User: The target is a pentatricopeptide repeat-containing protein from Sesamum, possibly just one domain of it, and the binder is a 90-residue minibinder.

Target sequence: MPEKSIISYTAMLSVYANNGQIANAHKLFDEMPQRIVATWNTMITTYVKNMNRVDGVEEAFNLFLHMPVQNAVSYTTMMMDFVNASRFDEAEKLYEGTPLELRDPFCSNILSNGCLKIGKLENL

Starting binder: SDEEAAELRKMIKITEGALQDEQDGLAHAEEMMGDPETYIAEAKAAGAAGAADVKKYKHIYRDWKEWADFLRGVIPVLKEEIRKLRERLQ

A model of the two together, with the target as the first chain:
């Protein structure tokens, strides 16, 4: 039941974001009764996709730093965000700071090959 | 009214955009999960070093699977909202 409520909030977040209402999406995120790693990852993705590249990455990283617990998705997503913004030094620094248990070999490939692993960004 | 219909068509388009974003995210998560059977078989052949890699891989796979499952939960909600909007449009 809590996940159903979280899922409904997440759907609404996505709709606000697609209408250009990022501030309202963030306000809804702040009003959620419970936030899990998935809801934090949703907001990180929302900022990167729906804001200009510079501001979106800045806000996404601020969210990442404020997460109570990051997981493999959080680290990899944030690293890809830095790579997509051509902030390779920051992507490498994040990789070096990633706990060894979460340090996905695919992240090493991402740094070496740019965006090759995520595939979708080759459609420039 | 014509104004109401225009607003509904706009909301449908926005909600379809949100749906596409979540579907793209799910496809990405599925790519990150990879092929665990192949990876585990290769790691077992590598002995003790492979055993450590299997543990790390299982942890990473679990995180991506949980994310994919979450997105699989969100997508039907967006599809239902589109259905409701289309129903109101007629």
């Amino acid at each position: 039941m809590p996940e159903k409520s979280i899922i409904s909030y997440t759907a609404m977040l996505s709709v606000y974001a697609n209408n250009g209402q990022i501030a309202n999406a963030h306000k809804l995120f702040d009003e959620m009764p419970q936030r899990i790693v998935a809801t934090w990852n949703t907001m990180i993705t929302t900022y990167v996709k729906n804001m200009n590249r510079v501001d979106g990455v800045e806000e996404a990283f601020n969210l990442f730093l404020h997460m109570p617990v990051q997981n493999a998705v959080s680290y990899t997503t944030m690293m890809m965000d830095f790579v997509n913004a051509s902030r390779f030094d920051e992507a490498e620094k994040l990789y070096e700071g990633t706990p060894l248990e979460l340090r996905d070999p695919f992240c090493s490939n991402i740094l070496s090959n740019g965006c090759l692993k995520i595939g979708k960004l080759e459609n420039l | 009214s014509d104004e109401e219909a225009a607003e509904l068509r706009k909301m449908i388009k926005i909600t379809e955009g949100a749906l596409q974003d979540e579907q793209d995210g799910l496809a990405h998560a599925e790519e990150m999960m990879g092929d665990p059977e192949t990876y585990i078989a290769e790691a077992k052949a590598a002995g003790a070093a492979g055993a450590a890699d299997v543990k790390k891989y299982k942890h990473i796979y679990r995180d991506w699977k949980e994310w994919a499952d979450f997105l699989r939960g969100v997508i039907p909600v967006l599809k239902e909202e589109i259905r409701k909007l289309r129903e109101r449009l007629q």

Where do they meet?

Model: The site is mostly helical, running from the target's I6 to N19, past A38 and T42 and around A72, to the stretch near L102 and D104. Two binder helices lie across it. Every structure and outcome here comes from computational prediction rather than an assay.

User: Starting from that baseline, what happens to affinity with F to T at position 70?

Model: Predicted affinity falls. On the binder's second helix, F70 nestles among the target's I6, I7, T10, I36 and A38, whereas threonine only grazes I7 and A38. This largely nonpolar patch probably needs more bulk to cover it. The mutation is dropped.

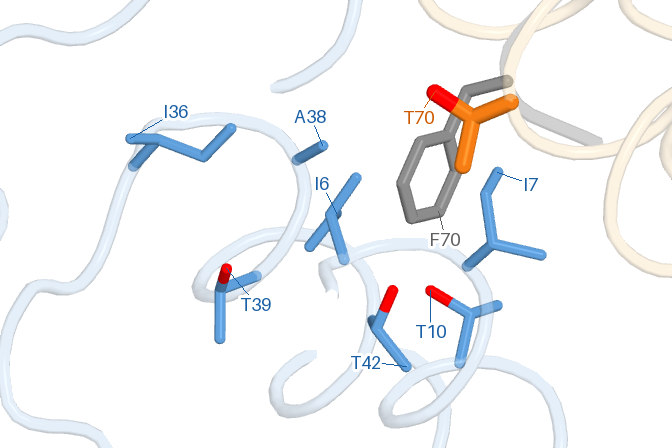
F to T at position 70 near target I6, I7, T10, I36 and A38, with the old side chain gray, the new one orange and target residues blue. Throughout, dashed lines are the polar contacts of just the one model drawn; a bond that most other predictions lack is treated as absent in the text.

User: With D to F at position 63, does the binder hold on as well as before?

Model: No, it is predicted to hold on less well, so the baseline stays. Both second-helix side chains touch the target's N71 and A72, but only aspartate hydrogen-bonds to the A72 backbone. Phenylalanine reaches target L102, and the binder's K56 and H59 trade packing for backbone hydrogen bonds, apparently without making up for that lost anchor.

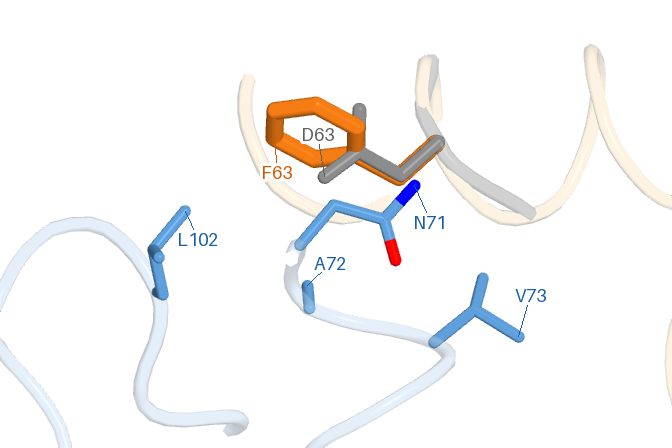
D to F at position 63, with target N71, A72, V73 and L102.

User: Does G to E at position 73 strengthen or weaken binding?

Model: Neither; predicted binding stays about the same. This second-helix glycine hardly reaches the target's I7, while glutamate rests against it. The added contact seems to count for little, and glycine stays.

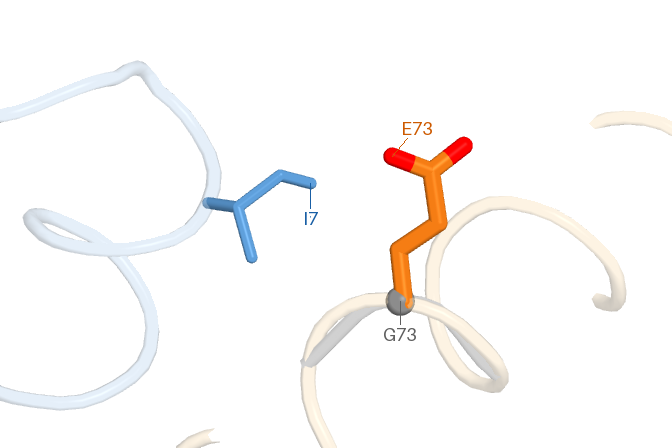
G to E at position 73, beside target I7.

User: Does the mutant with I to Q at position 14 hold on more tightly?

Model: Seemingly not; its modelled grip stays similar. On the first helix, isoleucine lies against the target's V15, N18 and N19. Glutamine keeps only N19 but hydrogen-bonds to it, so a polar bond may offset the lost packing. The baseline is unchanged.

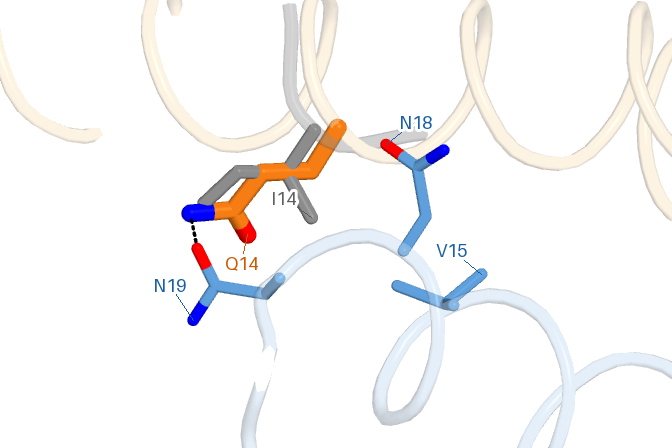
I to Q at position 14, with target V15, N18 and N19.

User: Does E to D at position 22 retain less affinity than the baseline?

Model: No, it is expected to retain about the same. The first-helix glutamate hydrogen-bonds to the target's S14, which the shorter aspartate only brushes. That bond looks dispensable, though E22 stays.

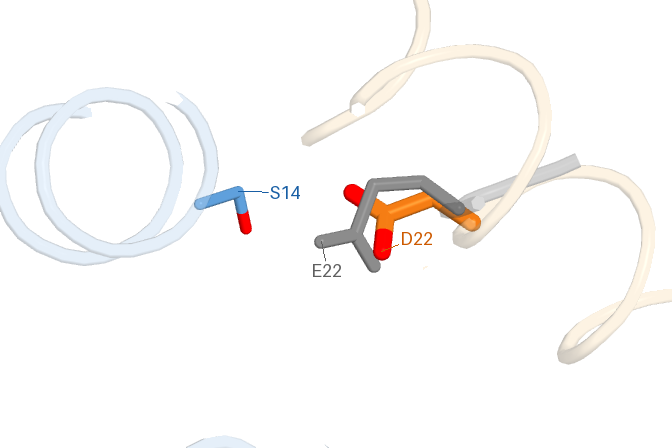
E to D at position 22, beside target S14.

User: What does T to A at position 15 do to affinity?

Model: Computed affinity holds steady. This first-helix threonine only skims the target's V15, and alanine makes no lasting contact, so there is probably little to lose. Threonine remains.

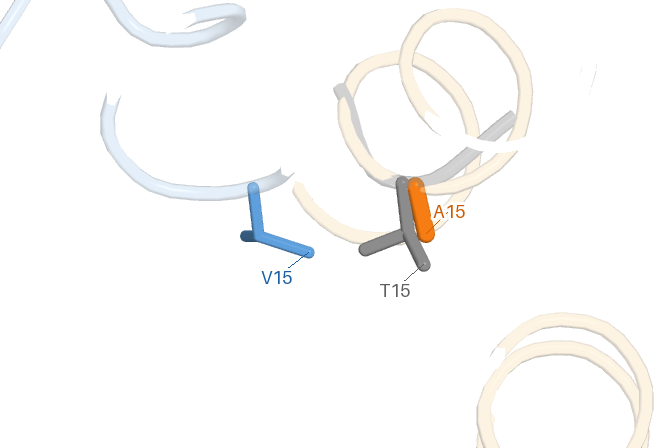
T to A at position 15, beside target V15.

User: Does the binder hold on as well with I to L at position 60?

Model: Yes, about as well, by prediction. Isoleucine on the second helix touches the target's A72 and D104. Leucine exchanges A72 for L102, and the binder's H28 picks up target F106. It looks like an even trade between similar hydrophobic side chains, and it is not kept.

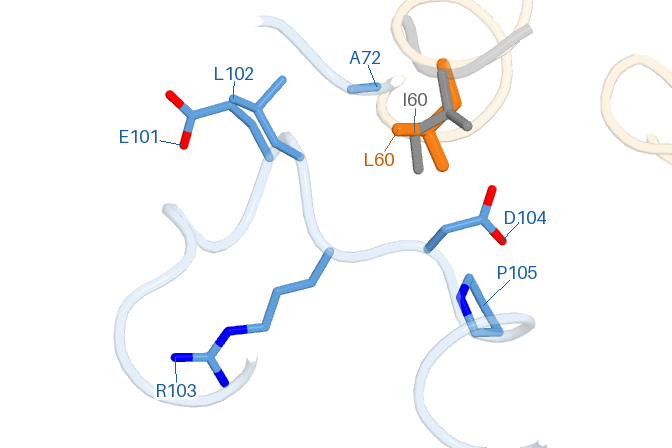
I to L at position 60, with target A72, L102 and D104.

User: Is K to A at position 56 expected to strengthen or weaken binding?

Model: Neither; predicted binding hardly moves. The second-helix lysine lies along the target's E101 and R103, while alanine only grazes those and L100. The long, charged side chain seems to contribute little, but it stays in the baseline.

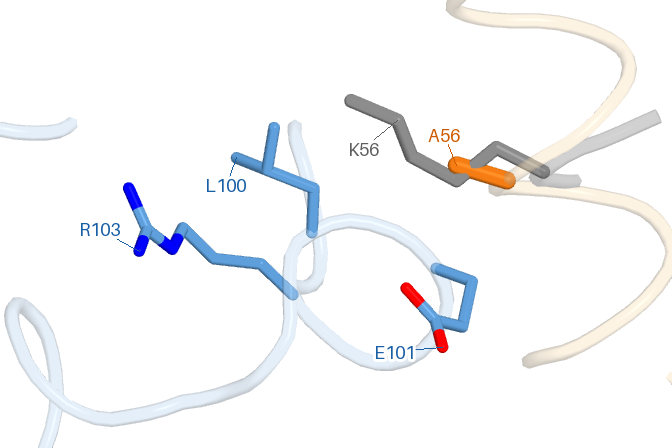
K to A at position 56, with target L100, E101 and R103.

User: Does I to V at position 60 tighten the grip?

Model: Seemingly not; the predicted grip is similar, and isoleucine stays. Valine keeps the target's A72, loses D104 and gains L102 and P105, while the binder's Y39 and Y57 meet target F106. Together with leucine, this suggests that several aliphatic shapes fit here.

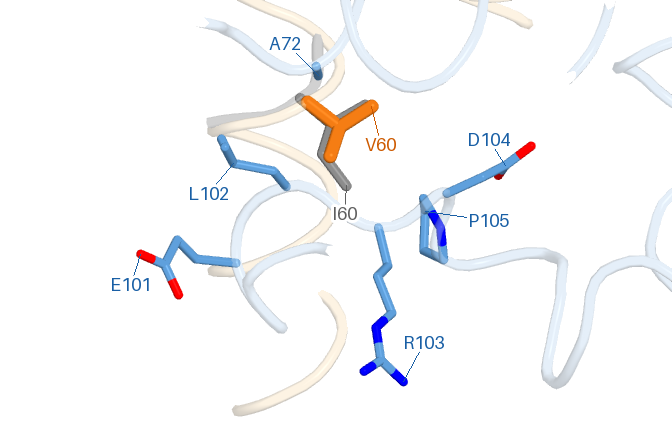
I to V at position 60, with target A72, L102, D104 and P105.

User: Does L to E at position 78 leave less affinity?

Model: No, modelled affinity is about the same. Both side chains rest on the target's A11 from the second helix, glutamate presumably using its nonpolar stem. Leucine is retained.

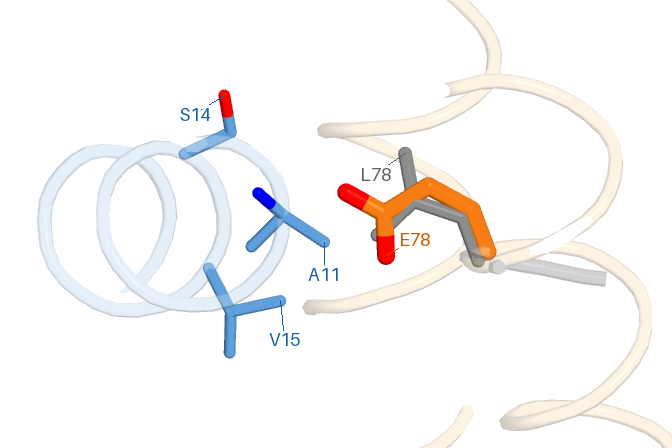
L to E at position 78, with target A11, S14 and V15.

User: What happens to affinity with W to Q at position 67?

Model: Predicted affinity rises. On the second helix, tryptophan presses against the target's A38, N41, T42 and V73. Glutamine still touches A38 and V73 but hydrogen-bonds to N41 and T42, so a slimmer amide may suit this partly polar spot better. The binder's D24 also gains a salt bridge to target K49, and F70 reaches target T39. This mutant becomes the baseline.

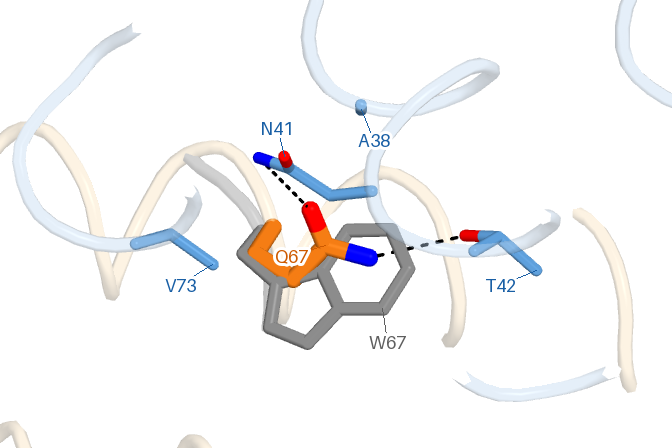
W to Q at position 67, with target A38, N41, T42 and V73.

User: With L to K at position 78, does that baseline hold on as well?

Model: No, its computed hold is weaker, and leucine stays. Lysine keeps the target's A11, adds V15, and hydrogen-bonds to S14 and the A11 backbone. Elsewhere, binder I14 loses target V15, and the hydrogen bonds from binder A18 to target N18 and binder Q67 to target N41 disappear. Since glutamate is tolerated on the earlier baseline, polarity alone is an unlikely cause. Lysine may unsettle its neighbours, but the contacts give no firm answer.

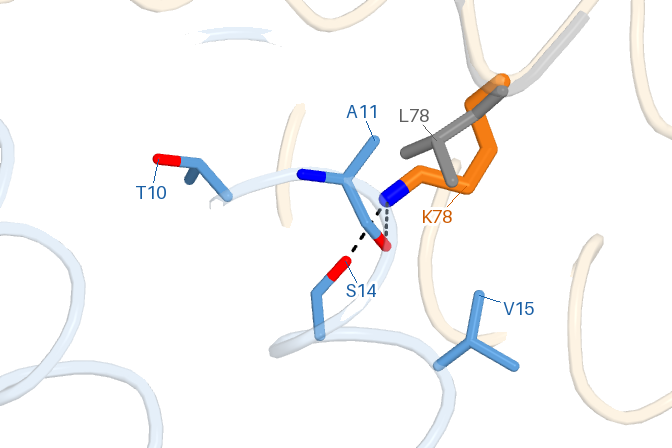
L to K at position 78, with target T10, A11, S14 and V15.

User: Does Y to W at position 39 strengthen or weaken binding?

Model: Neither; it is predicted to stay much the same. Neither ring makes lasting contact with the target from this first-helix position. The backbone hydrogen bond from binder A18 to target N18 goes, at no evident cost. Tyrosine stays.

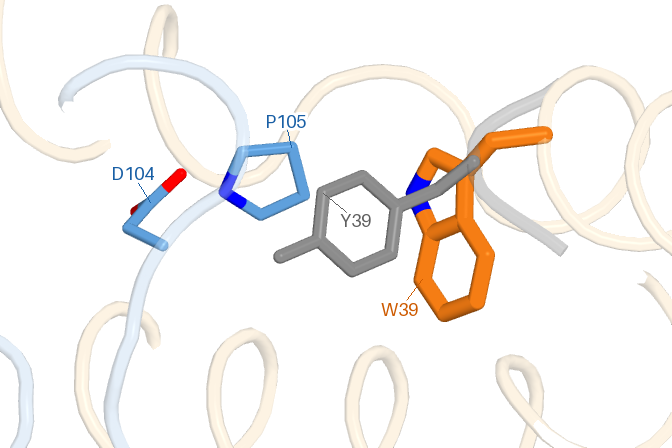
Y to W at position 39, with target D104 and P105.

User: Does P to Q at position 36 give a tighter hold?

Model: Seemingly yes, in the prediction. The first-helix proline has no stable target contact, whereas glutamine hydrogen-bonds to the target's D104. The binder's Y39 now settles against target D104 and P105 and hydrogen-bonds to the F106 backbone, although binder I60 loses D104 and Q67 loses its bond to N41. The gain may come from the new amide, from removing proline's backbone constraint, or both. This becomes the baseline, carrying Q67 with it.

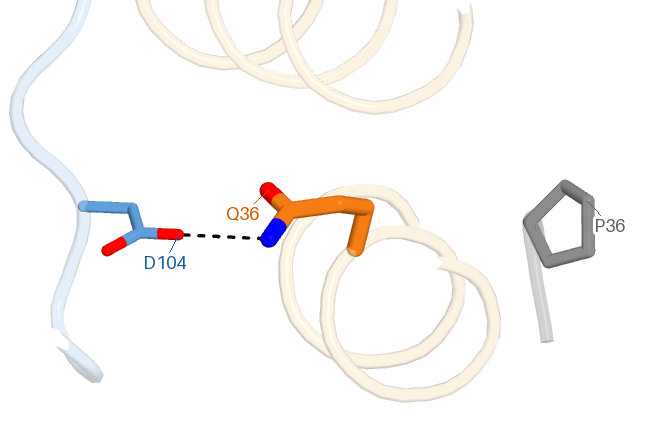
P to Q at position 36 beside target D104, with the old binder laid onto the new pose.

User: Does D to M at position 21 retain less affinity than that baseline?

Model: No, it is predicted to retain about as much. The first-helix aspartate hydrogen-bonds to the target's N18 and N50 and touches K49. Methionine lies against S14, T46 and K49 instead, while the binder loses the D24 salt bridge and the A18 backbone bond. Packing may compensate for the polar losses. Aspartate remains.

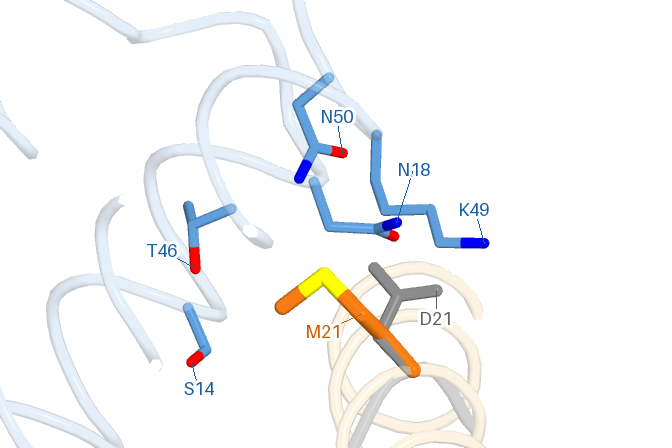
D to M at position 21, with target S14, N18, T46, K49 and N50.

User: What happens to affinity with M to L at position 11?

Model: Expected affinity holds steady. Both first-helix side chains only brush the target's V15, so the position seems peripheral. Methionine stays.

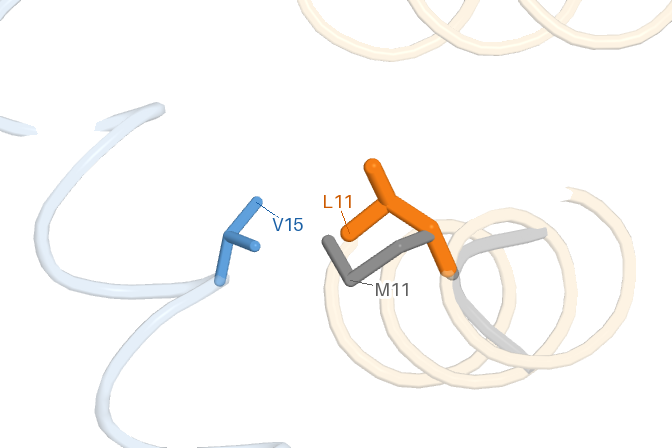
M to L at position 11, beside target V15.

User: Which design is best overall?

Model: The one with W to Q at position 67 and P to Q at position 36. Its predicted binding is far better than the start's, and its modelled interface is confident.

Final binder: SDEEAAELRKMIKITEGALQDEQDGLAHAEEMMGDQETYIAEAKAAGAAGAADVKKYKHIYRDWKEQADFLRGVIPVLKEEIRKLRERLQ

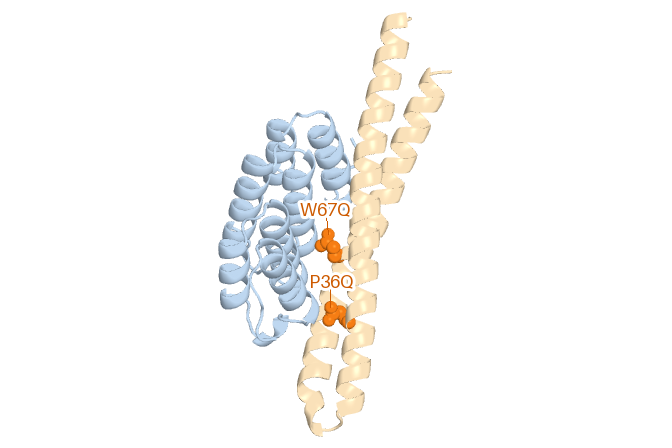
The whole final complex, with the target pale blue, the binder pale orange and the side chains that differ from the start as orange spheres.

User: So what does this target want from a binder?

Model: The predictions favor a large hydrophobic side chain such as phenylalanine at binder position 70, covering the target's I6, I7 and I36, and aspartate at 63, bonding to the A72 backbone. They favor glutamine at 67, by target T42, and at 36, by target D104, with binder Y39 alongside. The binder's A18, W64, V74 and V77 also line the interface, though no mutant tests them.

Position 60 accepts isoleucine, leucine or valine, positions 14 and 21 accept the polar and nonpolar options tried, and 11, 15, 22, 56 and 73 seem forgiving. The predictions argue against threonine at 70, phenylalanine at 63 and lysine at 78, the last two despite the new contacts they make.